The target is an avidin family protein from bacteria.

Target sequence: MKCKAIACAVLVTLSAGADAASTARETITYKNERGSVLTLHFTSKDTLSGTFKTAVASKECQEAIGSERPVVGYIVKNAITISVDYPACGSVLTFIGNIEQGKAMIDTTSILAHQSTHIATQGPGARFIGHDVFKRV

Starting binder sequence: MSAKEKLAEAIKSGRMNEIEILEVDAFNRTVTYRYEGEEYTLPLSEIASSAEEAKEIMGELYHGEFPKSPKETIEILKEKLGL

Structure prediction before any mutation:
């Protein structure tokens, strides 16, 4: 009679809440010194997604400026890598470095690889290497 | 022949299209290129008249995450060599 008081049905709903908490997300937007915008989606996984919008580009690829490109990356604790492709510019770009100051800053080495233009000689193409810092906006 | 002299020779000979830029390094302020099967590393200090000018030249080549193209790099170096 009063065992139907429904307490058993309420207990079934508790297990669903725990699973949802393990998938929490955080989205943070950063800018570098040139005003390029990096938006990252942090999850409980070691993979990253987001977007990158460059404020600068080579003379031959000015249309890359302001183009919002999808990024892929990895994060292990504070170590991070983020990659972007620019197929119309013959280039790929990677930022590799460390998240600092509680995700307020990412300090990176940037590497852009430009496609080879010397197919007959099988030249490797060009790499451009520098330092880049992203600050949370 | 130094990296500077070999680069100048290639340009003066009308063979700019045979120069392959391999690396521009903003940390060390160097440009590495390949020409006639050999690799040469050119410190920008060898083509600048001062440390300030070497920094300025590197700033023309490395424009942040999206630097000059390999073609633009050769054109800038040609200009700085006075060729």
């Amino acid at each position: 009679m009063k065992c139907k008081a429904i307490a058993c049905a309420v207990l079934v709903t508790l297990s669903a809440g725990a699973d949802a908490a393990s998938t929490a997300r955080e989205t943070i937007t950063y800018k570098n010194e040139r005003g390029s915008v990096l938006t990252l989606h942090f999850t409980s996984k070691d993979t990253l997604s987001g977007t990158f919008k460059t404020a600068v580009a080579s003379k031959e690829c000015q249309e890359a400026i302001g183009s919002e490109r999808p990024v892929v990356g990895y994060i292990v604790k504070n170590a991070i890598t983020i990659s972007v492709d620019y197929p119309a510019c013959g280039s790929v770009l990677t930022f590799i470095g460390n998240i600092e100051q509680g995700k307020a800053m990412i300090d990176t080495t940037s590497i852009l690889a430009h496609q080879s233009t010397h197919i007959a000689t099988q030249g490797p193409g060009a790499r451009f290497i520098g330092h880049d810092v992203f600050k949370r906006v | 022949m130094s990296a500077k002299e070999k680069l100048a020779e290639a340009i003066k000979s009308g063979r700019m299209n045979e120069i392959e830029i391999l690396e521009v390094d903003a940390f060390n302020r160097t440009v590495t290129y390949r020409y006639e099967g050999e690799e040469y590393t050119l410190p920008l200090s060898e083509i600048a008249s001062s440390a300030e000018e070497a920094k300025e030249i590197m700033g023309e080549l490395y424009h942040g995450e999206f630097p000059k193209s390999p073609k633009e790099t050769i054109e800038i170096l040609k200009e700085k060599l006075g060729l």

All structures here are models, and every effect on binding is a computed estimate that has not been tested by experiment.

The first candidate carries Ala26Val and Glu72Ile, and it scores far below the starting binder. Val26 keeps its backbone hydrogen bond with target Ile129 and adds packing against Ile129 and Gly130. Binder Glu72, however, lay against target Lys59 and hydrogen-bonded to its backbone, and isoleucine does neither. Binder Phe66 also loses target Val56, and binder Pro70 loses target Phe128. Either substitution could be responsible. The starting binder remains the working design, the best so far and the one on which the next candidate is built.

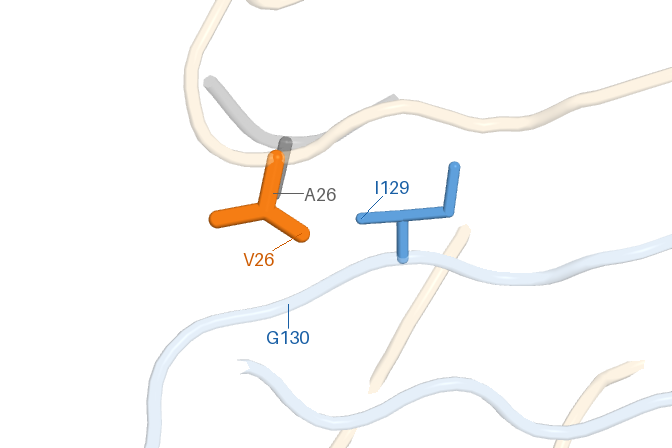
Ala26Val beside target Ile129 and Gly130, with the old side chain in gray, the new one in orange and target residues in blue. Each close-up shows one of several predicted models, with close polar atoms joined by dashes; the discussion ignores those that don't recur across predictions.

Lys71Glu, made alone, underperforms the working design in silico. The original lysine, on the binder's third helix, only grazes target Glu60. Glutamate puts a negative charge near that acidic residue, so repulsion is the likely cost. Even a position with little direct contact can matter through its charge.

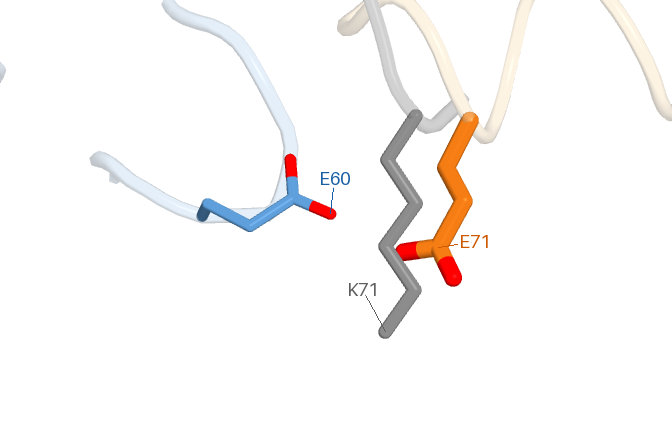
Lys71Glu near target Glu60.

Next come Ile21Lys, Leu22Ile and Glu23Ser, which together score far below the working design. The model cannot place this binder on the target with confidence. All three positions lie in the binder's first strand, where Ile21 brushes target Gly125 and Ala126, Leu22 rests on Pro124 and shares backbone hydrogen bonding with Arg127, and Glu23 lies against Ile129. The changes may disturb this strand pairing, though their separate effects are unknown.

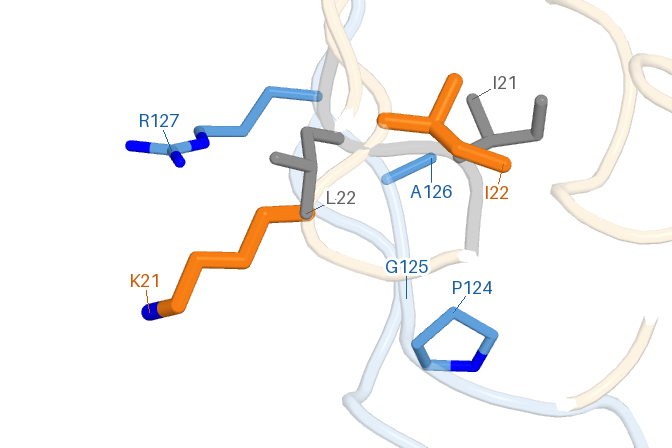
Leu22Ile and Ile21Lys with target Pro124, Gly125, Ala126 and Arg127.

With Glu65Pro and Glu72Ile, the candidate underperforms by a wide margin in silico. Binder Glu65 hydrogen-bonds to target Asn32, Ser36 and Thr54 and forms a salt bridge with Arg34. Proline touches Arg34, Leu93 and Phe95, among others, but has no carboxylate to make those polar bonds. Neighboring binder Phe66 shifts away from target Ala64, Tyr86 and Cys89, and Ile72 again gives up target Lys59. The lost polar network is a plausible cause, although the second substitution prevents a clean assignment.

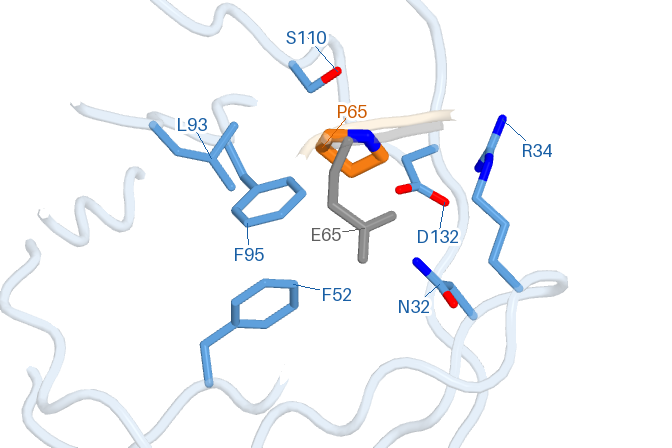
Glu65Pro among target Asn32, Arg34, Phe52, Leu93, Phe95, Ser110 and Asp132.

The single substitution Thr73Tyr scores below the working design. Threonine scarcely reaches target Phe128, whereas tyrosine sits against it. At the same time, binder Pro70 loses its contacts with both Phe128 and target His114. The larger side chain appears to compete with the proline for this surface, so a contact gained at one position has to be weighed against those lost nearby.

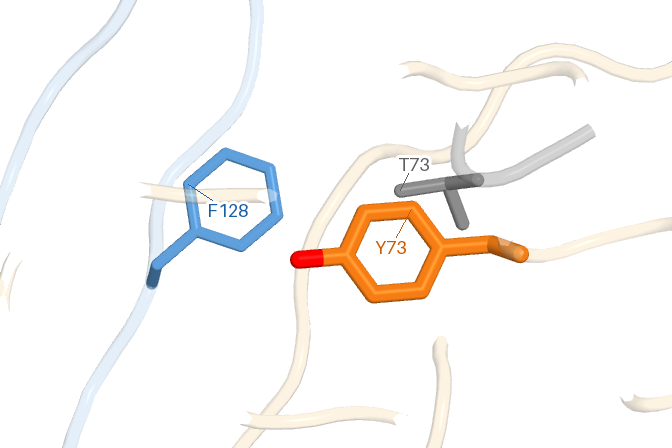
Thr73Tyr next to target Phe128.

Glu65Asp outperforms the working design in silico. Aspartate is one methylene shorter, yet it keeps the hydrogen bonds to target Asn32, Ser36 and Thr54 and the salt bridge to Arg34. It remains near the like-charged target Asp132 and gives up packing against Phe52, Leu93 and Phe95, while the backbone of binder His63 gains a hydrogen bond to Arg34. The shorter acid may let the loop settle better while satisfying the same polar partners. This candidate becomes the working design.

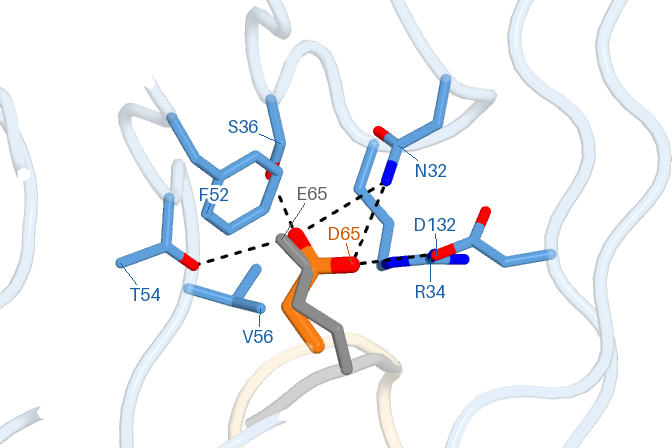
Glu65Asp with target Asn32, Arg34, Ser36, Phe52, Thr54, Val56 and Asp132.

A candidate combining Ala26Ser, Asp65Glu and Thr73Ile scores below the working design. Ser26 adds a side-chain hydrogen bond to the backbone of target Ile129, and Glu65 regains the hydrophobic contacts of the longer acid. Ile73 meets target Phe128 while binder Pro70 loses it, much as happened with tyrosine. Reversing the previous gain probably contributes, but the three effects cannot be separated.

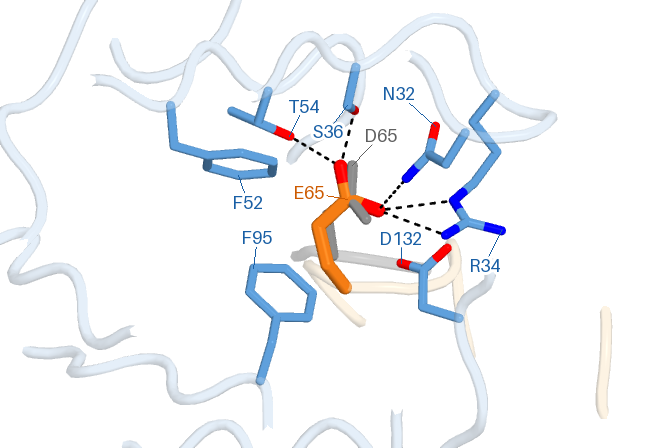
Asp65Glu with target Asn32, Arg34, Ser36, Phe52, Thr54, Phe95 and Asp132.

Val24Ile adds just one methylene, and the candidate scores far below the working design. Like valine, isoleucine makes backbone hydrogen bonds with target Arg127 and Ile129 and leans on Phe128. The losses appear elsewhere: binder Leu22 leaves target Pro124, Phe66 leaves target Ala64, and Pro70 leaves target Phe128. This suggests a tight fit at position 24, where a little extra bulk shifts the binder as a whole.

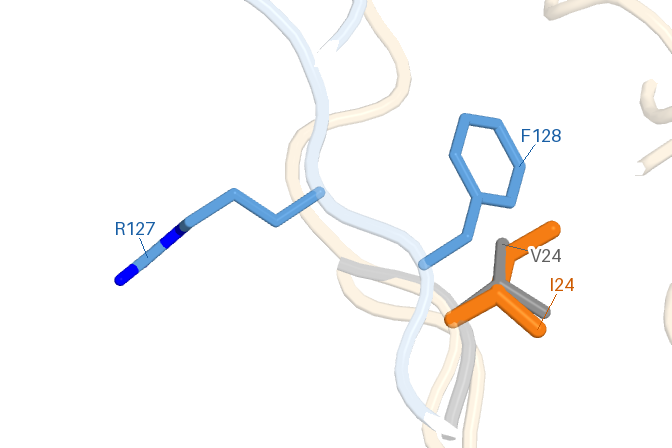
Val24Ile beside target Arg127 and Phe128.

Phe66Lys underperforms severely in silico, leaving no reliable model of the complex. In the working design, the phenylalanine occupies a largely nonpolar pocket formed by target Ala57, Ala64, Tyr86, Cys89, Ser91 and Leu112. Burying a lysine there would strip water from its charge with no acidic partner among those residues, which probably explains the result.

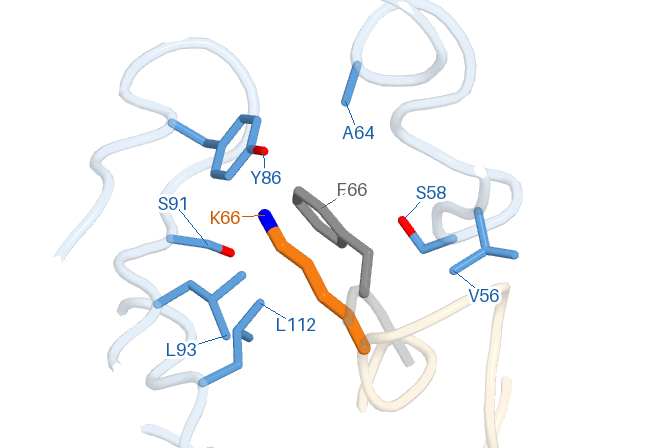
Phe66Lys, laid onto the earlier design's pose, amid target Val56, Ser58, Ala64, Tyr86, Ser91, Leu93 and Leu112.

Glu20Leu, His63Glu and Glu72Lys together score far below the working design, and the binder's placement is again uncertain. Beforehand, binder Glu20 hydrogen-bonds to the backbone of target Gly123, His63 contacts target Arg34 and Val56, and Glu72 engages target Lys59. Leucine cannot make a side-chain hydrogen bond, and Lys72 would bring a positive charge toward Lys59, though also toward the acidic target Glu60. No single cause can be picked out.

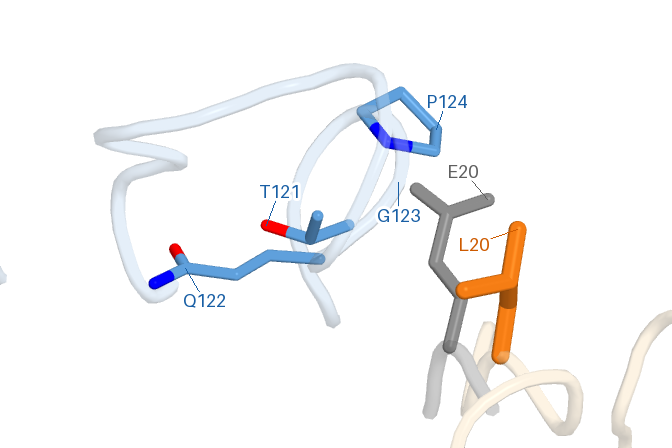
Glu20Leu near target Thr121, Gln122, Gly123 and Pro124.

The pair Glu23Tyr and Asp25Ala underperforms heavily in silico. Tyr23 lies against target Arg127 in place of Ile129, while position 25 stays at the fringe of Ile129. Binder Phe27 also loses Ile129, and the more distant Asp65 loses its hydrogen bond to target Asn32 and its contact with Val56. Changes in the strand thus seem to reach the loop, though it is unclear which substitution drives them.

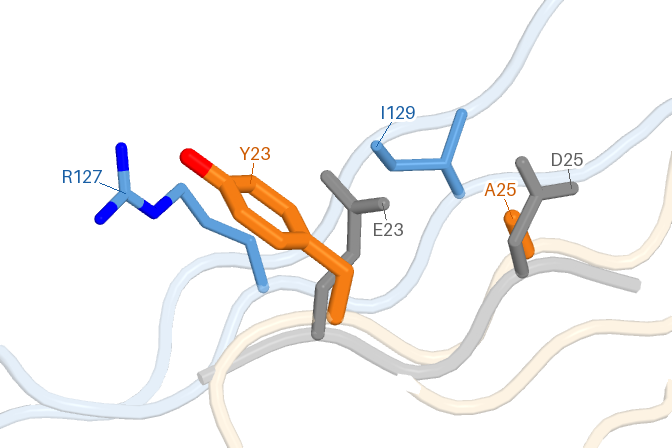
Glu23Tyr and Asp25Ala with target Arg127 and Ile129.

Substituting Glu20Tyr, Leu22Phe and Lys71Pro gives a candidate that scores below the working design. Tyr20 trades the hydrogen bond to target Gly123 for contact with Gln122. Phe22 preserves the backbone pairing with target Arg127 and touches both that residue and Pro124, while Pro71 hardly meets target Glu60. The added aromatic contact may not repay the lost hydrogen bond, or proline may strain the binder's helix.

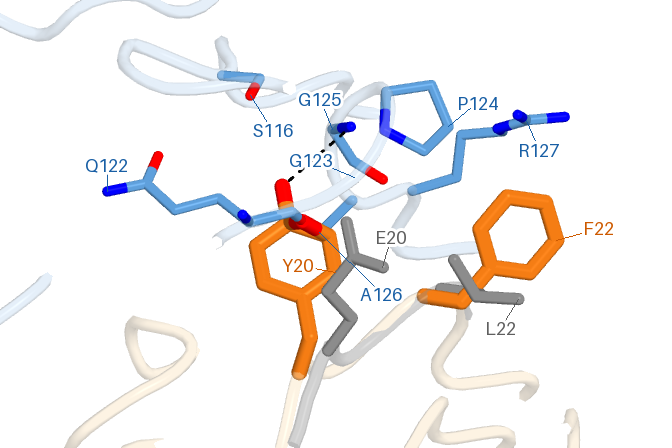
Glu20Tyr and Leu22Phe with target Ser116, Gln122, Gly123, Pro124, Gly125, Ala126 and Arg127.

Arg29Tyr with Pro67Ala scores above the working design. Position 29, in the binder's second strand, has no consistent contact with the target before or after. Pro67 rested on target Leu112 and Phe128, whereas alanine only skims Ser58, so the contacts do not explain the gain. Removing proline does free a backbone NH and loosen the loop, but either substitution could be the helpful one. Both are carried forward.

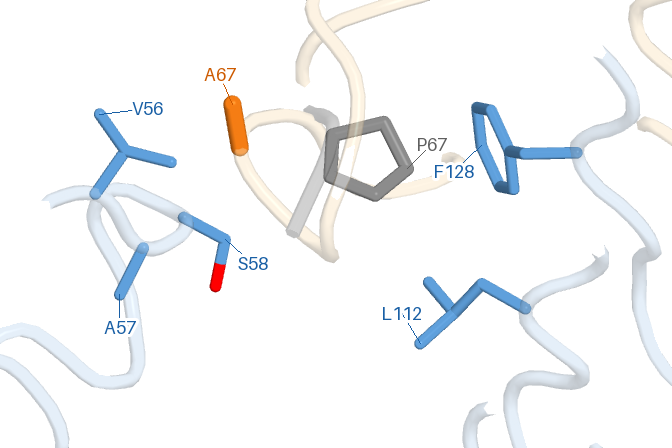
Pro67Ala with target Val56, Ala57, Ser58, Leu112 and Phe128.

With Glu23Trp and Val24Tyr, the candidate scores far below the working design and finds no dependable position on the target. Two large aromatic side chains replace binder residues that lay against target Ile129 and Phe128. Since even isoleucine is poorly tolerated at position 24, crowding by tyrosine is a reasonable inference, though the tryptophan may contribute too.

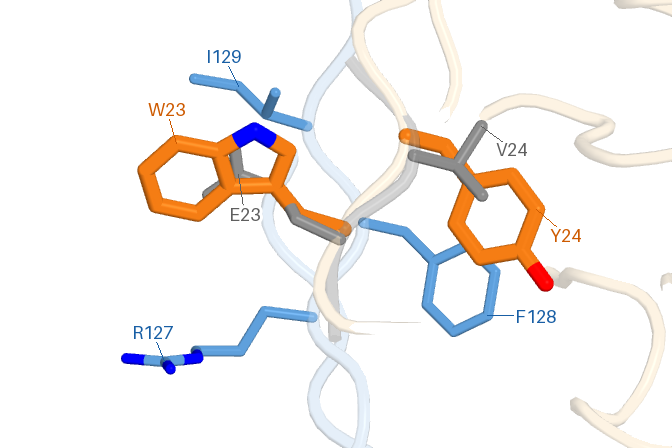
Val24Tyr and Glu23Trp beside target Arg127, Phe128 and Ile129.

The combination of Ile21His, Asp25Trp and Ser69Lys underperforms sharply in silico, and its modeled complex is too uncertain to interpret. Binder Ile21 and Asp25 made only glancing contacts with the target, while Ser69 hydrogen-bonded to target Glu60. Lysine might seem a natural partner for that glutamate, but it is much longer than serine and may not fit. The strand substitutions could equally be at fault.

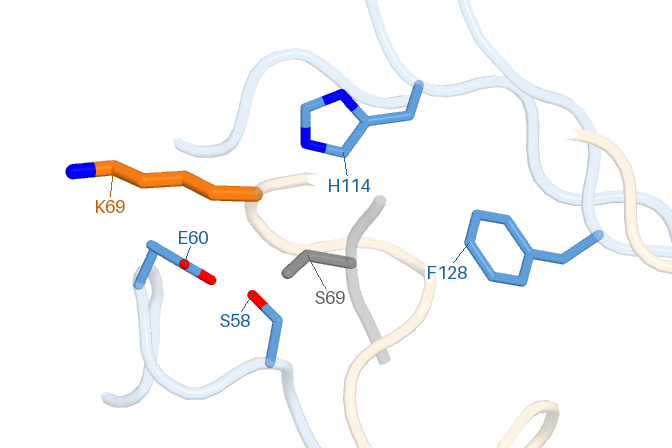
Ser69Lys, laid onto the earlier design's pose, near target Ser58, Glu60, His114 and Phe128.

Asn17Tyr, Glu23Arg and Phe66Ile together outperform the working design in silico. Tyr17, like the asparagine, only brushes target His118. Arg23 keeps contact with target Ile129 despite approaching the like-charged Arg127. Ile66 retains target Ala57, Tyr86 and Leu112, and exchanges Ala64 and Cys89 for Thr54 and Leu93.

The backbones of binder Ile66 and Ala67 now both hydrogen-bond with that of target Ser58, which for residue 67 may draw on the NH freed earlier. Binder Lys68 gains target Phe128 and Pro70 gains target Thr117, although Tyr62 loses its hydrogen bond to target Ser110. A better-seated loop is a plausible explanation, but no substitution is tested alone. All three enter the working design.

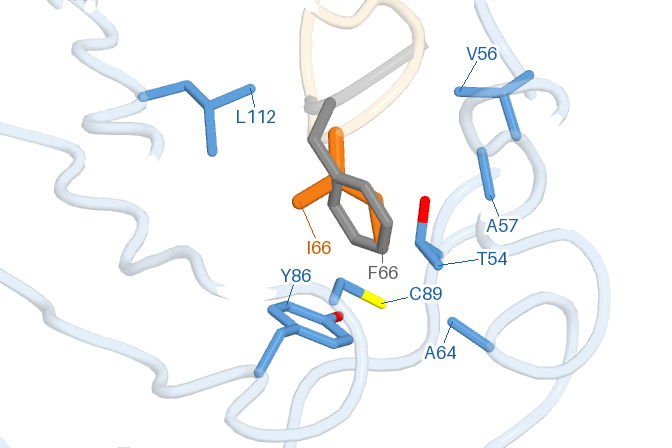
Phe66Ile among target Thr54, Val56, Ala57, Ala64, Tyr86, Cys89 and Leu112.

Ile19Leu scores about level with the working design. Both isomers sit in a binder loop at the edge of the interface and make only slight contact with target His118. Small gains appear elsewhere, including a hydrogen bond from the backbone of binder Tyr17 to His118, but they bring no clear predicted benefit. Ile19 is retained.

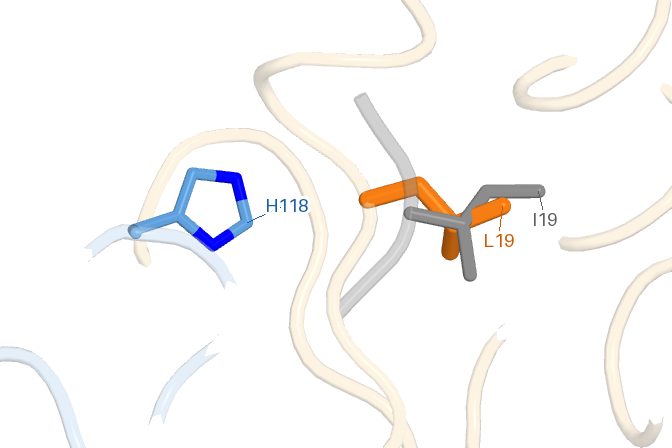
Ile19Leu near target His118.

Ala26Arg paired with Pro70His scores far below the working design, with no trustworthy arrangement of the two proteins. Binder Ala26 took part in the backbone pairing with target Ile129, and Pro70 nestled against target His114, Thr117 and Phe128. Each replacement is larger and more polar, and either could disrupt a close fit.

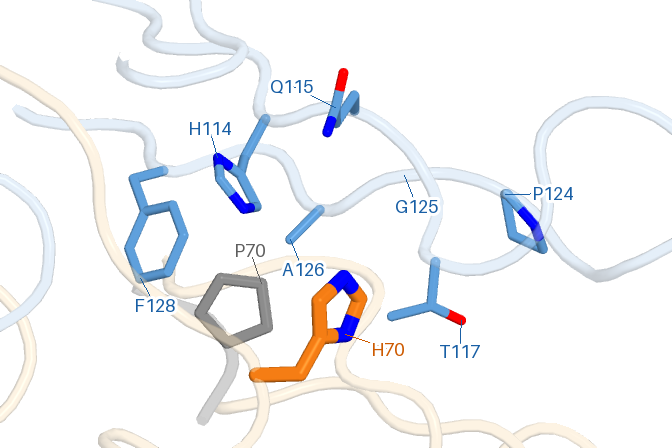
Pro70His with target His114, Gln115, Thr117, Pro124, Gly125, Ala126 and Phe128.

The best design overall therefore carries Asn17Tyr, Glu23Arg, Arg29Tyr, Glu65Asp, Phe66Ile and Pro67Ala. It scores far above the starting binder, and its interface is predicted with confidence.

Final binder sequence: MSAKEKLAEAIKSGRMYEIEILRVDAFNYTVTYRYEGEEYTLPLSEIASSAEEAKEIMGELYHGDIAKSPKETIEILKEKLGL

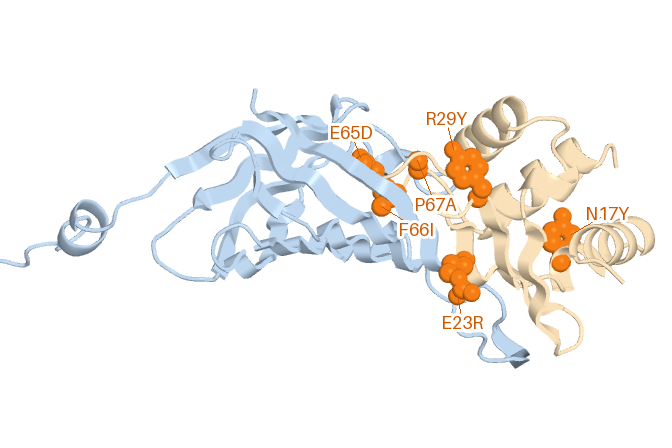
The whole final complex, with the target in pale blue, the binder in pale orange and side chains that differ from the start as orange spheres.

For this target, the predictions favor a binder that pairs a strand with one surface and inserts a loop into the neighboring pocket. Binder residues 22, 24 and 26 supply backbone hydrogen bonds to target Arg127 and Ile129, with Phe27 and Tyr62 covering the area around Ile129 and Gly130. Valine is preferred at position 24, and no candidate replacing Ala26 improves, although that position is never changed alone.

In the loop, the models favor an acid at position 65, aspartate over glutamate, to engage target Asn32, Arg34, Ser36 and Thr54. Position 66 suits a hydrophobic side chain against target Tyr86 and Leu112, and the best design pairs the backbone of residues 66 and 67 with target Ser58. Beyond these, it keeps Ser69 bonded to target Glu60, Pro70 against target Phe128 and Glu72 beside target Lys59. The predictions argue against extra bulk at position 24, lysine in the pocket at 66, an acid at 71, and large side chains at 73 that displace Pro70 from the target.